# Reading a nanobody interface on a bacterial HIT domain

An arginine sits on a short helix of the target, a long, positively charged side chain among oily isoleucines and a phenylalanine. The target is a bacterial HIT domain-containing protein, and the binder is a nanobody of 114 residues.

Target sequence: MKDCIFCRIIKGEIPKQFDFESDVLVVFPDINPSADIHLLIVPKQHIEAIESIEKEHARLLFEVYQTVSSLVAKNNLKDNFYRVVVNGGKAQHVPHLHFHLLGGQWKKMV

Starting nanobody: QVQLQESGGGLVQAGGSLRLSCAASGSDYPIYSWGWYRQAPGKQREFVAISYGGSDFVAGSVKGRFTISRDNAKNTVYLQMNSLEPEDTAVYYCNVLTRRGSYWGQGTQVTVSA

Backbone model:
Amino acid sequence: MKDCIFCRIIKGEIPKQFDFESDVLVVFPDINPSADIHLLIVPKQHIEAIESIEKEHARLLFEVYQTVSSLVAKNNLKDNFYRVVVNGGKAQHVPHLHFHLLGGQWKKMV
Amino acid sequence: QVQLQESGGGLVQAGGSLRLSCAASGSDYPIYSWGWYRQAPGKQREFVAISYGGSDFVAGSVKGRFTISRDNAKNTVYLQMNSLEPEDTAVYYCNVLTRRGSYWGQGTQVTVSA
């Protein structure tokens, strides 16, 4: 079993208030935001990276992008700028698959 | 493998201060998270403080009294504990995370007398 900071947050070992939570994912702000809106969308299942995705994760991925759609609406990003980013390889700092929603003005690339 | 050397524990009177240190060595991968946890007798290990992503976060029960800090040149994390109370008595554990895994120190005893 892998032990990572996102797994600890999901298990409640590190207290965190979520902007959204479902049976399969959580959403919370990045601790060091790179844009006016910087939310992390994190699967509850520990999947190490994008290349670890299998057929069984199809429903999870659909829910990730449905959640992005809802967050875009909630944060009034439809008529503004936003990106959805997945970092891989050396760009991935936490070894737990997560998706960045970045909106508004960017300060730096993630 | 990462090796962690904790120090700075001991006996202190209520209201006093201690500074814990944890030095890391032997890591082939960058440490992305530095943390402190504690375990009192008969209780589960609980979160105290973490330094991650350029930001620090402490548990609500110690907010305003404990501060986490790092010295990257020494590969060391610190926990400054002020205004100590008997309820802070526990074994304090350093934890670090790399992309390879989680590594724990052996723990250092902090005892706060009334």

All structures and binding effects here are inferred by computation, not observed in experiments. Residues are numbered sequentially along each chain, not by an antibody scheme.

At the start, the target's Arg8 hydrogen bonds with the nanobody's Tyr37, Asn95 and Ser102. The target's Ile5 is surrounded by the nanobody's Tyr32, Ile50, Tyr52 and Leu97, while its Ile14 and Pro15 rest against the nanobody's framework Phe47. Each step makes substitutions in the running best nanobody and is judged against it.

## Step 1: Y52V/L97Y

Q: Tyr52 in CDR2 lies against the target's Ile5, Ile31 and Val94, and Leu97 in CDR3 against its Cys4, Ile5 and Arg8. What happens when the first shrinks and the second grows?

A: Predicted binding is reduced, and no reliable complex emerges. Valine may fall short of the target, or the new tyrosine may crowd the helix. The starting design remains the running best.

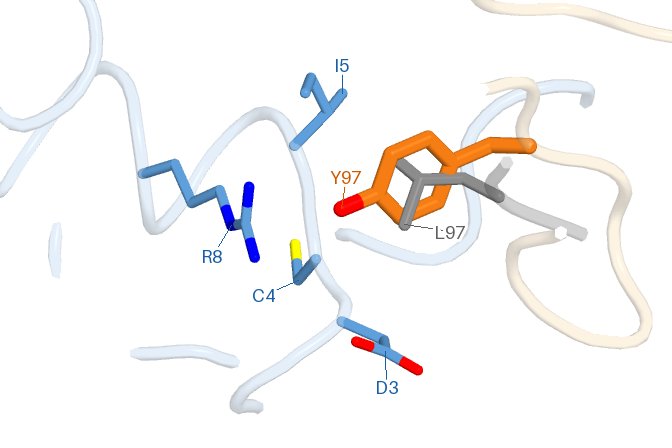
L97Y near target Asp3, Cys4, Ile5 and Arg8, with the old side chain gray, the new one orange and target residues blue, as in all close-ups. Throughout, dashed lines are the polar contacts of just the one model drawn; only those that persist from model to model count as bonds in the text.

## Step 2: Y32K/G53S

Q: Tyr32 in CDR1 covers the target's Ile5, Val94 and Pro95, while Gly53 grazes its Ile31 and Asn32. How do lysine and serine fare here?

A: The pair is predicted to be deleterious, and the variant's placement is uncertain. A charged lysine plausibly suits that nonpolar patch poorly, though the serine could also contribute.

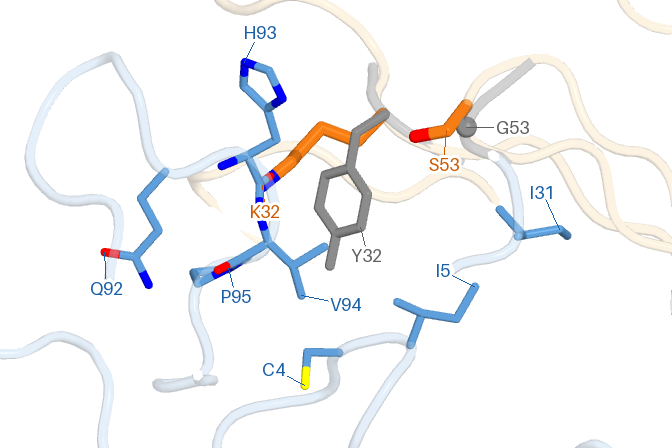
Y32K/G53S laid onto the earlier design's pose, near target Ile5, Ile31, Val94 and Pro95.

## Step 3: Y52F/L97K

Q: Tyr52 and Leu97 both touch the target's Ile5, and Leu97 also meets its Arg8. What if one loses its hydroxyl and the other becomes lysine?

A: Predicted binding is reduced, with no dependable arrangement to inspect. Lysine would put a positive charge near the target's arginine, a possible penalty that cannot be separated from the lost hydroxyl.

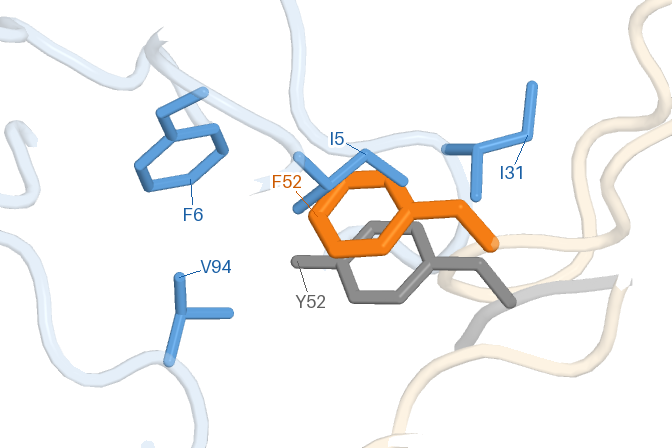
Y52F near target Ile5, Phe6, Ile31 and Val94.

## Step 4: Y32Q/L97G

Q: Tyr32 and Leu97 share the target's Ile5, the former extending to its Val94 and Pro95. What do glutamine and glycine do in their place?

A: This is predicted to be deleterious, and the docking is unresolved. Both substitutions remove nonpolar surface, which probably leaves the target's Ile5 less well covered.

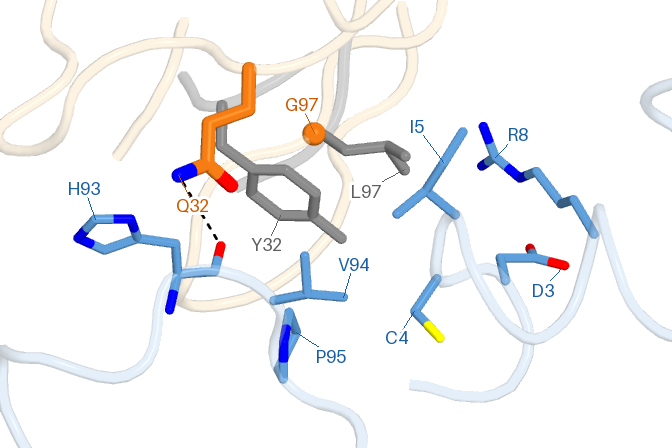
Y32Q/L97G near target Cys4, Ile5, Arg8, Val94 and Pro95.

## Step 5: G53V/S102E

Q: Gly53 lightly touches the target's Ile31 and Asn32, and Ser102 in CDR3 hydrogen bonds to its Asp3 and Arg8. What follows from valine and glutamate?

A: Predicted binding is reduced, and no trustworthy pose is found. Glutamate could attract the target's Arg8 but might be repelled by its Asp3. Branched valine might also restrict the CDR2 backbone.

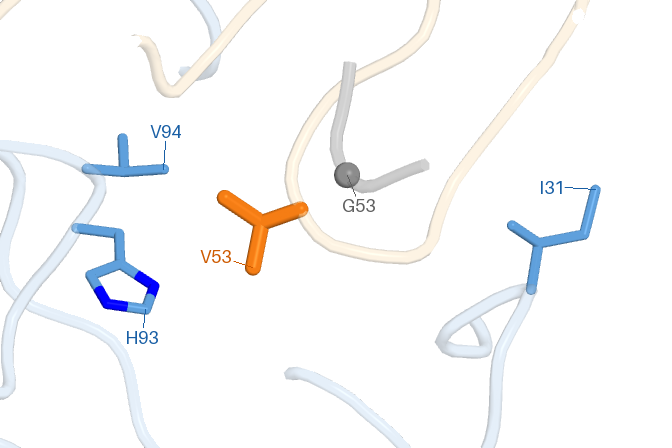
G53V near target Ile31, His93 and Val94.

## Step 6: Y32L/R100E

Q: Tyr32 rests on the target's Ile5, Val94 and Pro95, whereas Arg100 in CDR3 has no lasting contact. What do a leucine and a charge reversal bring?

A: The combination is predicted to be deleterious, again without a settled complex. Leucine is hydrophobic but may lack the ring's reach, and the charge reversal could matter too. The starting design stays in place.

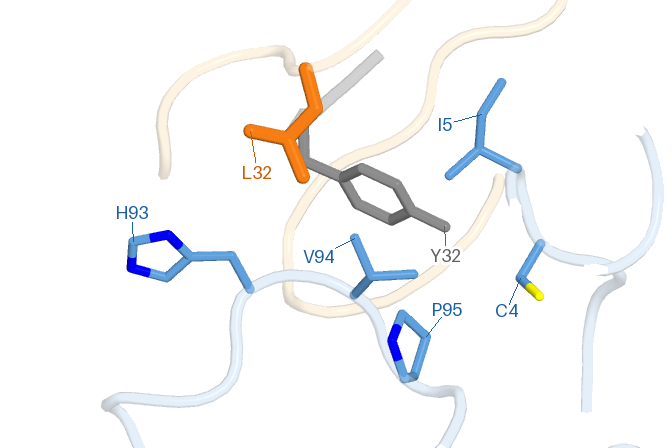
Y32L near target Ile5, Val94 and Pro95.

## Step 7: S55G/F57I

Q: In CDR2, Ser55 presses on the target's Ile31 and hydrogen bonds to its backbone, while Phe57 lies on its Ile14. What happens when both get smaller?

A: Predicted binding is improved, and this becomes the running best. Gly55 only brushes the target's Ile31 and Asn32, while Ile57 keeps the Ile14 contact.

Elsewhere, the nanobody's Tyr32 gains a hydrogen bond to the backbone of target Ile5, Tyr37 gains one to target Glu13, and Ile50 reaches target Ile14. The nanobody's Tyr52 loses its packing on target Ile31. The smaller pair may let the surfaces settle together more closely.

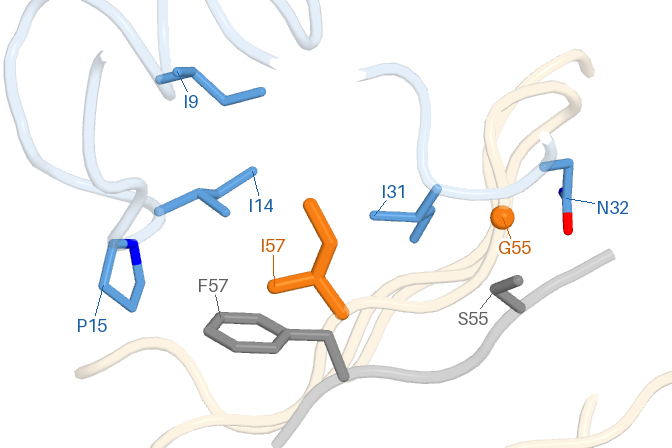
S55G/F57I near target Ile14, Pro15, Ile31 and Asn32.

## Step 8: Y32F/G54N

Q: Tyr32 now combines its packing with a hydrogen bond to the backbone of target Ile5, and Gly54 skims the target's Asp30, Ile31 and Asn32. How do phenylalanine and asparagine compare?

A: Predicted binding is sharply reduced, and no credible pose remains. Phenylalanine lacks the hydroxyl that presumably makes that bond, but replacing a flexible loop glycine may be costly too.

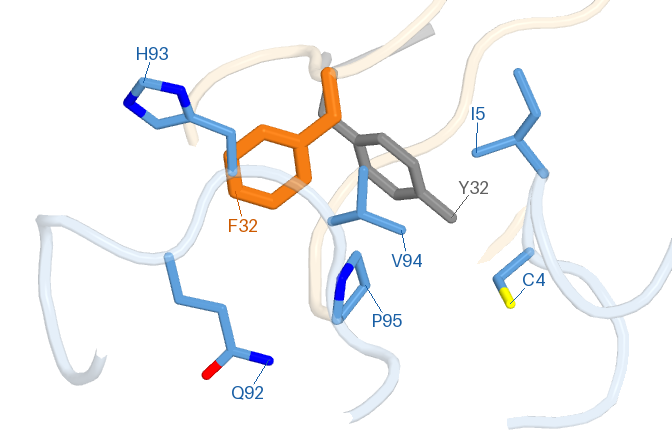
Y32F near target Ile5, Val94 and Pro95.

## Step 9: Y52G/L97S

Q: In the running best, Tyr52 contacts the target's Ile5, Phe6 and Val94, and Leu97 its Asp3, Cys4, Ile5 and Arg8. What comes of glycine and serine?

A: They are predicted to be strongly deleterious, and the variant cannot be placed with confidence. Removing both large side chains probably strips much of the cover from the target's helix.

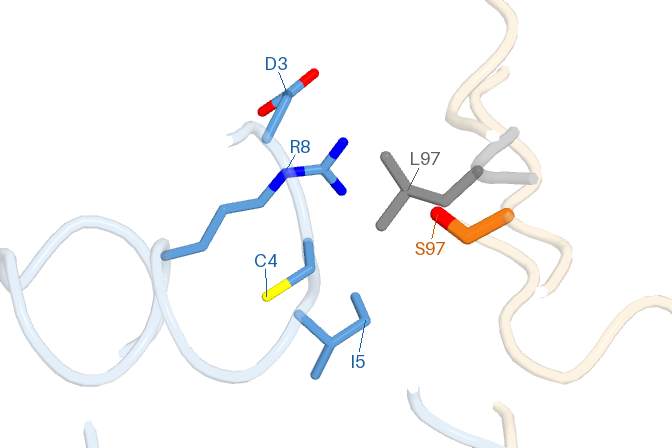
L97S near target Asp3, Cys4, Ile5 and Arg8.

## Step 10: P30S/D56A

Q: Pro30 in CDR1 has no regular contact with the target, and Asp56 in CDR2 just grazes its Ile31. What do serine and alanine change?

A: Predicted binding is greatly improved, and both substitutions enter the running best. Ser30 stays clear of the target, and Ala56 still only grazes it. The nanobody's Tyr52 trades target Val94 for Ile31, and its Arg99 loses both a salt bridge with target Glu48 and packing on Pro95.

These contacts do not explain the gain. Removing a charge beside a hydrophobic residue, or freeing the CDR1 backbone, may help.

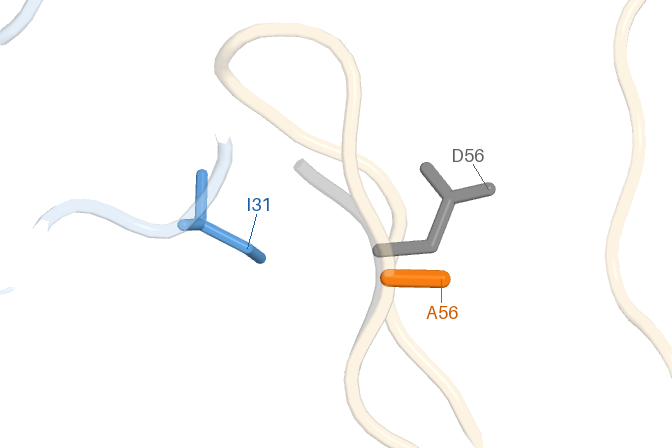
D56A beside target Ile31.

## Step 11: S33A/R100G

Q: Ser33 in CDR1 lies at the edge of the target's Ile5, and Arg100 still has no stable partner. What is the effect of alanine and glycine?

A: The pair is predicted to be beneficial and is carried forward as the running best. Ala33 touches the target's Ile5 only faintly, and Gly100 makes no steady contact. The nanobody's Arg99 regains target Pro95, while Ser102 loses its hydrogen bond to target Arg8. Alanine may suit the nonpolar surroundings, or glycine may let CDR3 relax.

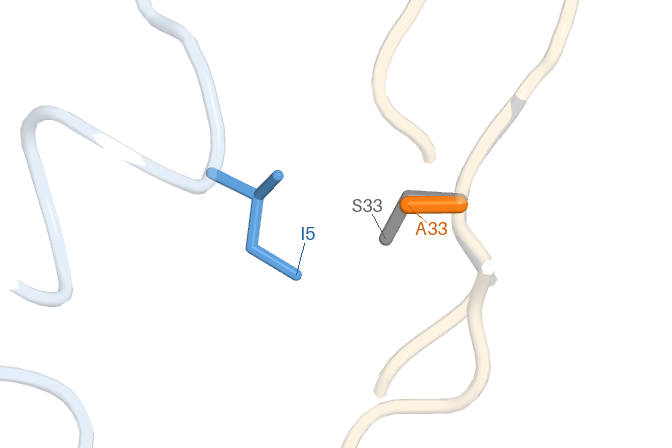
S33A beside target Ile5.

## Step 12: Y52T/G100I

Q: Tyr52 now sits against the target's Ile5, Phe6 and Ile31, while Gly100 holds no contact. What results from a β-branched residue at each position?

A: Predicted binding is much reduced. Thr52 scarcely reaches the target's Ile5 and Ile31, Ile100 finds no partner, and the nanobody's Arg99 slips off target Pro95. Threonine is probably too short for this hydrophobic patch, and isoleucine may also reshape CDR3.

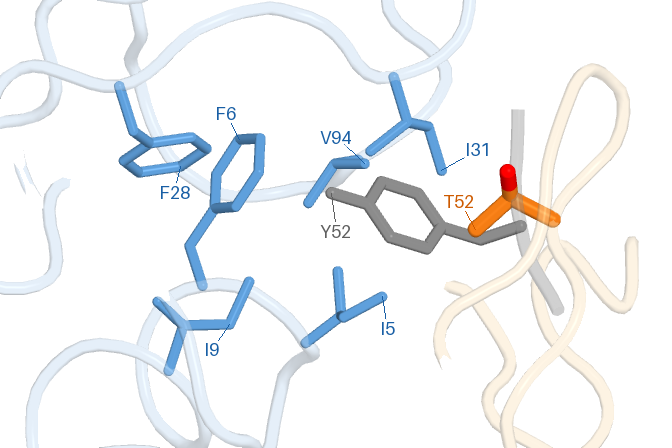
Y52T near target Ile5, Phe6 and Ile31.

## Step 13: Y32P/L97P

Q: Tyr32 bonds to the backbone of target Ile5 and covers Ile5, Val94 and Pro95, while Leu97 spans the target's Asp3, Cys4, Ile5 and Arg8. What do two prolines do?

A: They are predicted to be highly deleterious. Pro32 merely brushes the target's His93, and Pro97 retains its Cys4 and Arg8. Neither packs on target Ile5, a likely cost, and proline may distort the loops as well.

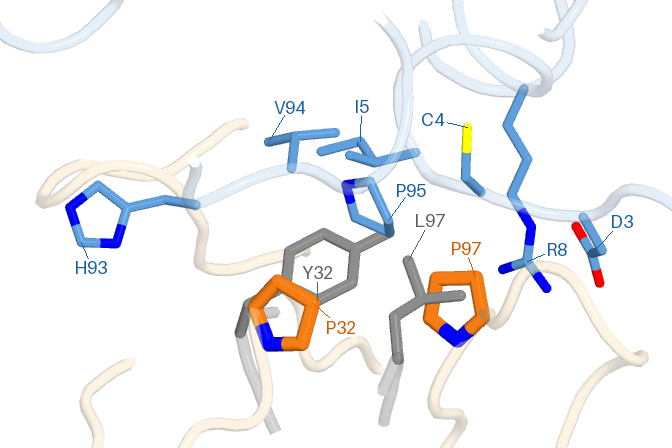
Y32P/L97P near target Cys4, Ile5, Arg8, His93, Val94 and Pro95.

## Step 14: G55S/I57F

Q: Gly55 is in slight contact with the target's Ile31, and Ile57 fits against its Ile14, Pro15 and Ile31. What if the original residues return?

A: Predicted binding is markedly reduced. Ser55 packs on the target's Ile31, and Phe57 keeps Ile14 and Pro15 but not Ile31. The nanobody's Ile50 loses target Ile14, and its Tyr52 loses target Phe6. This agrees with step 7: the bulkier pair seems to hold its neighbours away from the target, though neither substitution is tested alone.

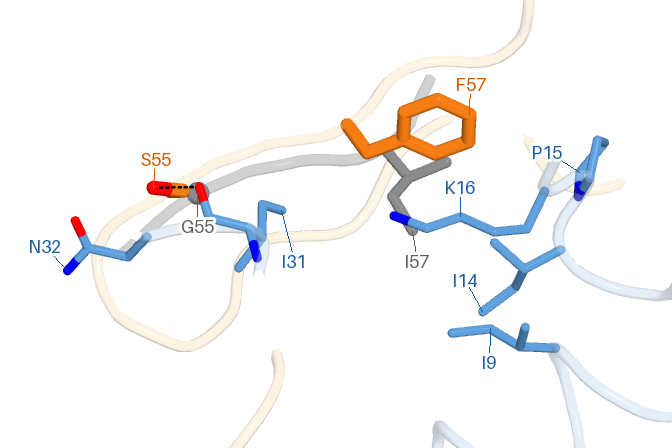
G55S/I57F near target Ile14, Pro15 and Ile31.

## Step 15: I50T/G53R

Q: Ile50 in CDR2 bridges the target's Ile5 and Ile14, and Gly53 skims its Ile31 and Asn32. How do threonine and arginine behave?

A: Together they are predicted to be about neutral, so the running best stands. Thr50 keeps the target's Ile5 but loses Ile14. Arg53 forms a salt bridge with target Asp30, makes a backbone hydrogen bond to Asn32 and leans on His93. Gains and losses may cancel, and position 53 appears to have room for a long side chain.

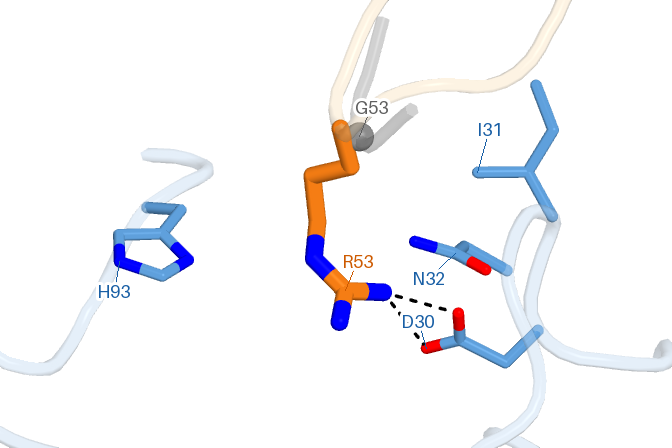
G53R near target Asp30, Ile31, Asn32 and His93.

## Step 16: A56S/G101R

Q: Ala56 grazes the target's Ile31, and Gly101 in CDR3 grazes its Asp3. What do serine and arginine make of these positions?

A: Predicted binding is essentially unchanged, and neither is kept. Ser56 touches the target as lightly as alanine did, and Arg101 forms no lasting contact, even with the aspartate nearby. Both positions probably lie at the rim.

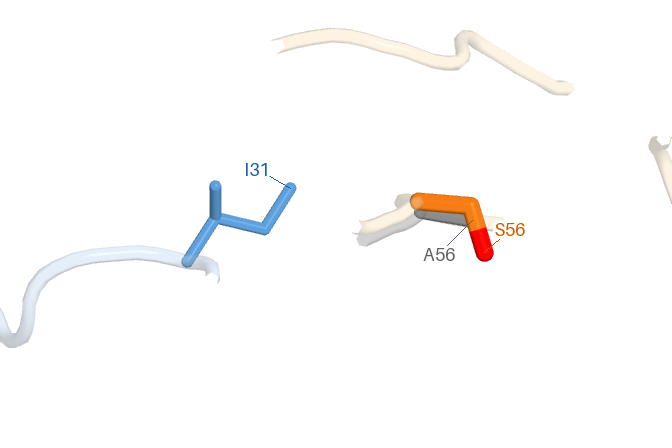
A56S beside target Ile31.

## Step 17: G54Q/N95D

Q: Gly54 just meets the target's Asn32, and Asn95 in CDR3 hydrogen bonds to its Arg8. What happens with glutamine and aspartate?

A: The pair is predicted to be deleterious. Asp95 forms a salt bridge with the target's Arg8 and Gln54 makes a backbone hydrogen bond to its Asn32, but the nanobody's Tyr52 loses target Phe6. Taking a charge out of water may cost more than the bridge returns, or CDR2 may need its glycine, which step 8 also replaced.

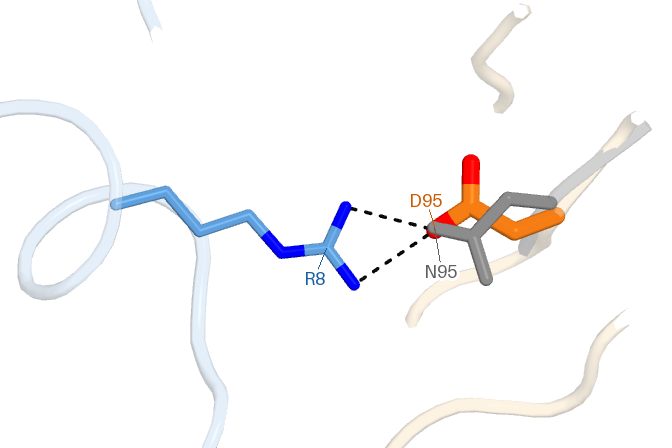
N95D beside target Arg8.

## Step 18: Y32S/G100S

Q: Tyr32 holds the target's Ile5, Val94 and Pro95, and Gly100 has no steady partner. What does a serine at each position do?

A: Predicted binding is reduced. Ser32 only skims the target's His93, Val94 and Pro95, and Ser100 stays unengaged. Serine offers a hydroxyl, but probably cannot carry it to the backbone of target Ile5 or replace the ring's packing.

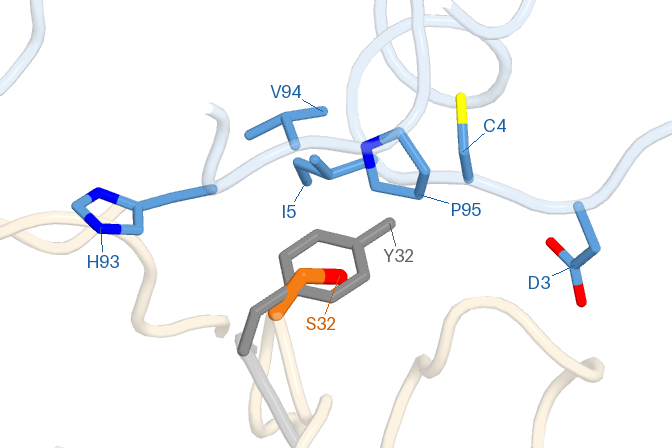
Y32S near target Ile5, His93, Val94 and Pro95.

## Step 19: Y52V/L97S

Q: Tyr52 covers the target's Ile5, Phe6 and Ile31, and Leu97 its Asp3, Cys4, Ile5 and Arg8. How do valine and serine perform?

A: They are predicted to be strongly deleterious. Val52 keeps only the target's Ile31, and Ser97 hardly reaches its Ile5 and Arg8. The nanobody's Ser102 recovers its hydrogen bond to target Arg8, while Tyr37 loses the one to target Glu13. Thinner packing around the helix is the likely cause.

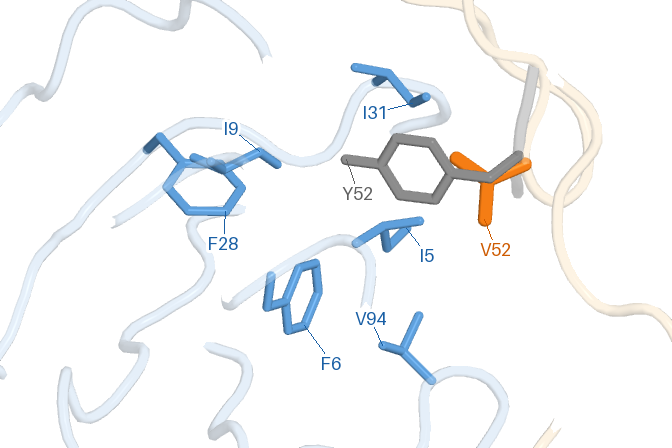
Y52V near target Ile5, Phe6 and Ile31.

## The overall best design

The best design comes from step 11 and carries P30S/S33A/S55G/D56A/F57I/R100G. Its predicted binding is greatly improved over the start, and its interface is modelled with confidence.

Final nanobody: QVQLQESGGGLVQAGGSLRLSCAASGSDYSIYAWGWYRQAPGKQREFVAISYGGGAIVAGSVKGRFTISRDNAKNTVYLQMNSLEPEDTAVYYCNVLTRGGSYWGQGTQVTVSA

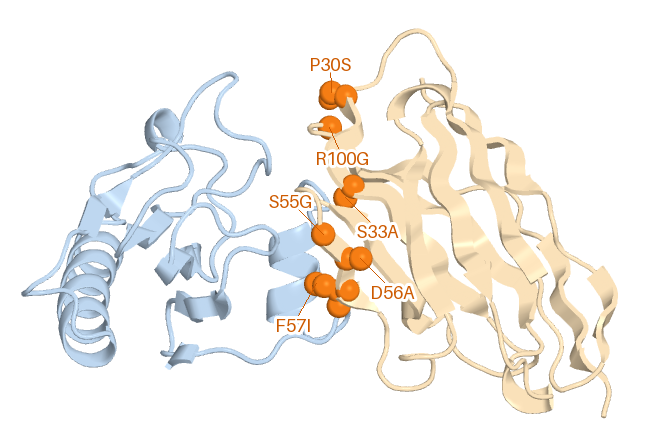
The whole final complex, with the target pale blue, the nanobody pale orange and the side chains that differ from the start as orange spheres.

## What this target wants from a binder

The predictions favor thorough hydrophobic cover of the target's Ile5, supplied by the nanobody's Tyr32, Ile50, Tyr52 and Leu97. Position 32 appears to need tyrosine's ring and hydroxyl, position 52 a large aromatic, and position 97 a medium aliphatic side chain. Every variant replacing Tyr32, Tyr52 or Leu97 has reduced predicted binding, although each carries a second substitution.

Around the target's Arg8, the favored design uses neutral hydrogen-bonding partners, the nanobody's Tyr37 and Asn95. Tyr37 also bonds to target Glu13, and the nanobody's Ser102 to target Asp3. The target's Ile14 and Pro15 take nonpolar packing from the nanobody's Phe47 and Ile57, and its Gln92 and Pro95 meet the nanobody's Arg99.

At the edges, the predictions favor Gly55 paired with Ile57, a small uncharged residue at 56, and the Ser30, Ala33 and Gly100 that arrive in beneficial pairs. They disfavor shrinking the side chains around target Ile5, restoring Ser55 with Phe57, and the tested pairs that replace Gly54 or put an acid at 95 or 102. A new salt bridge is no assurance of improved predicted binding here, where close nonpolar fit seems to matter more.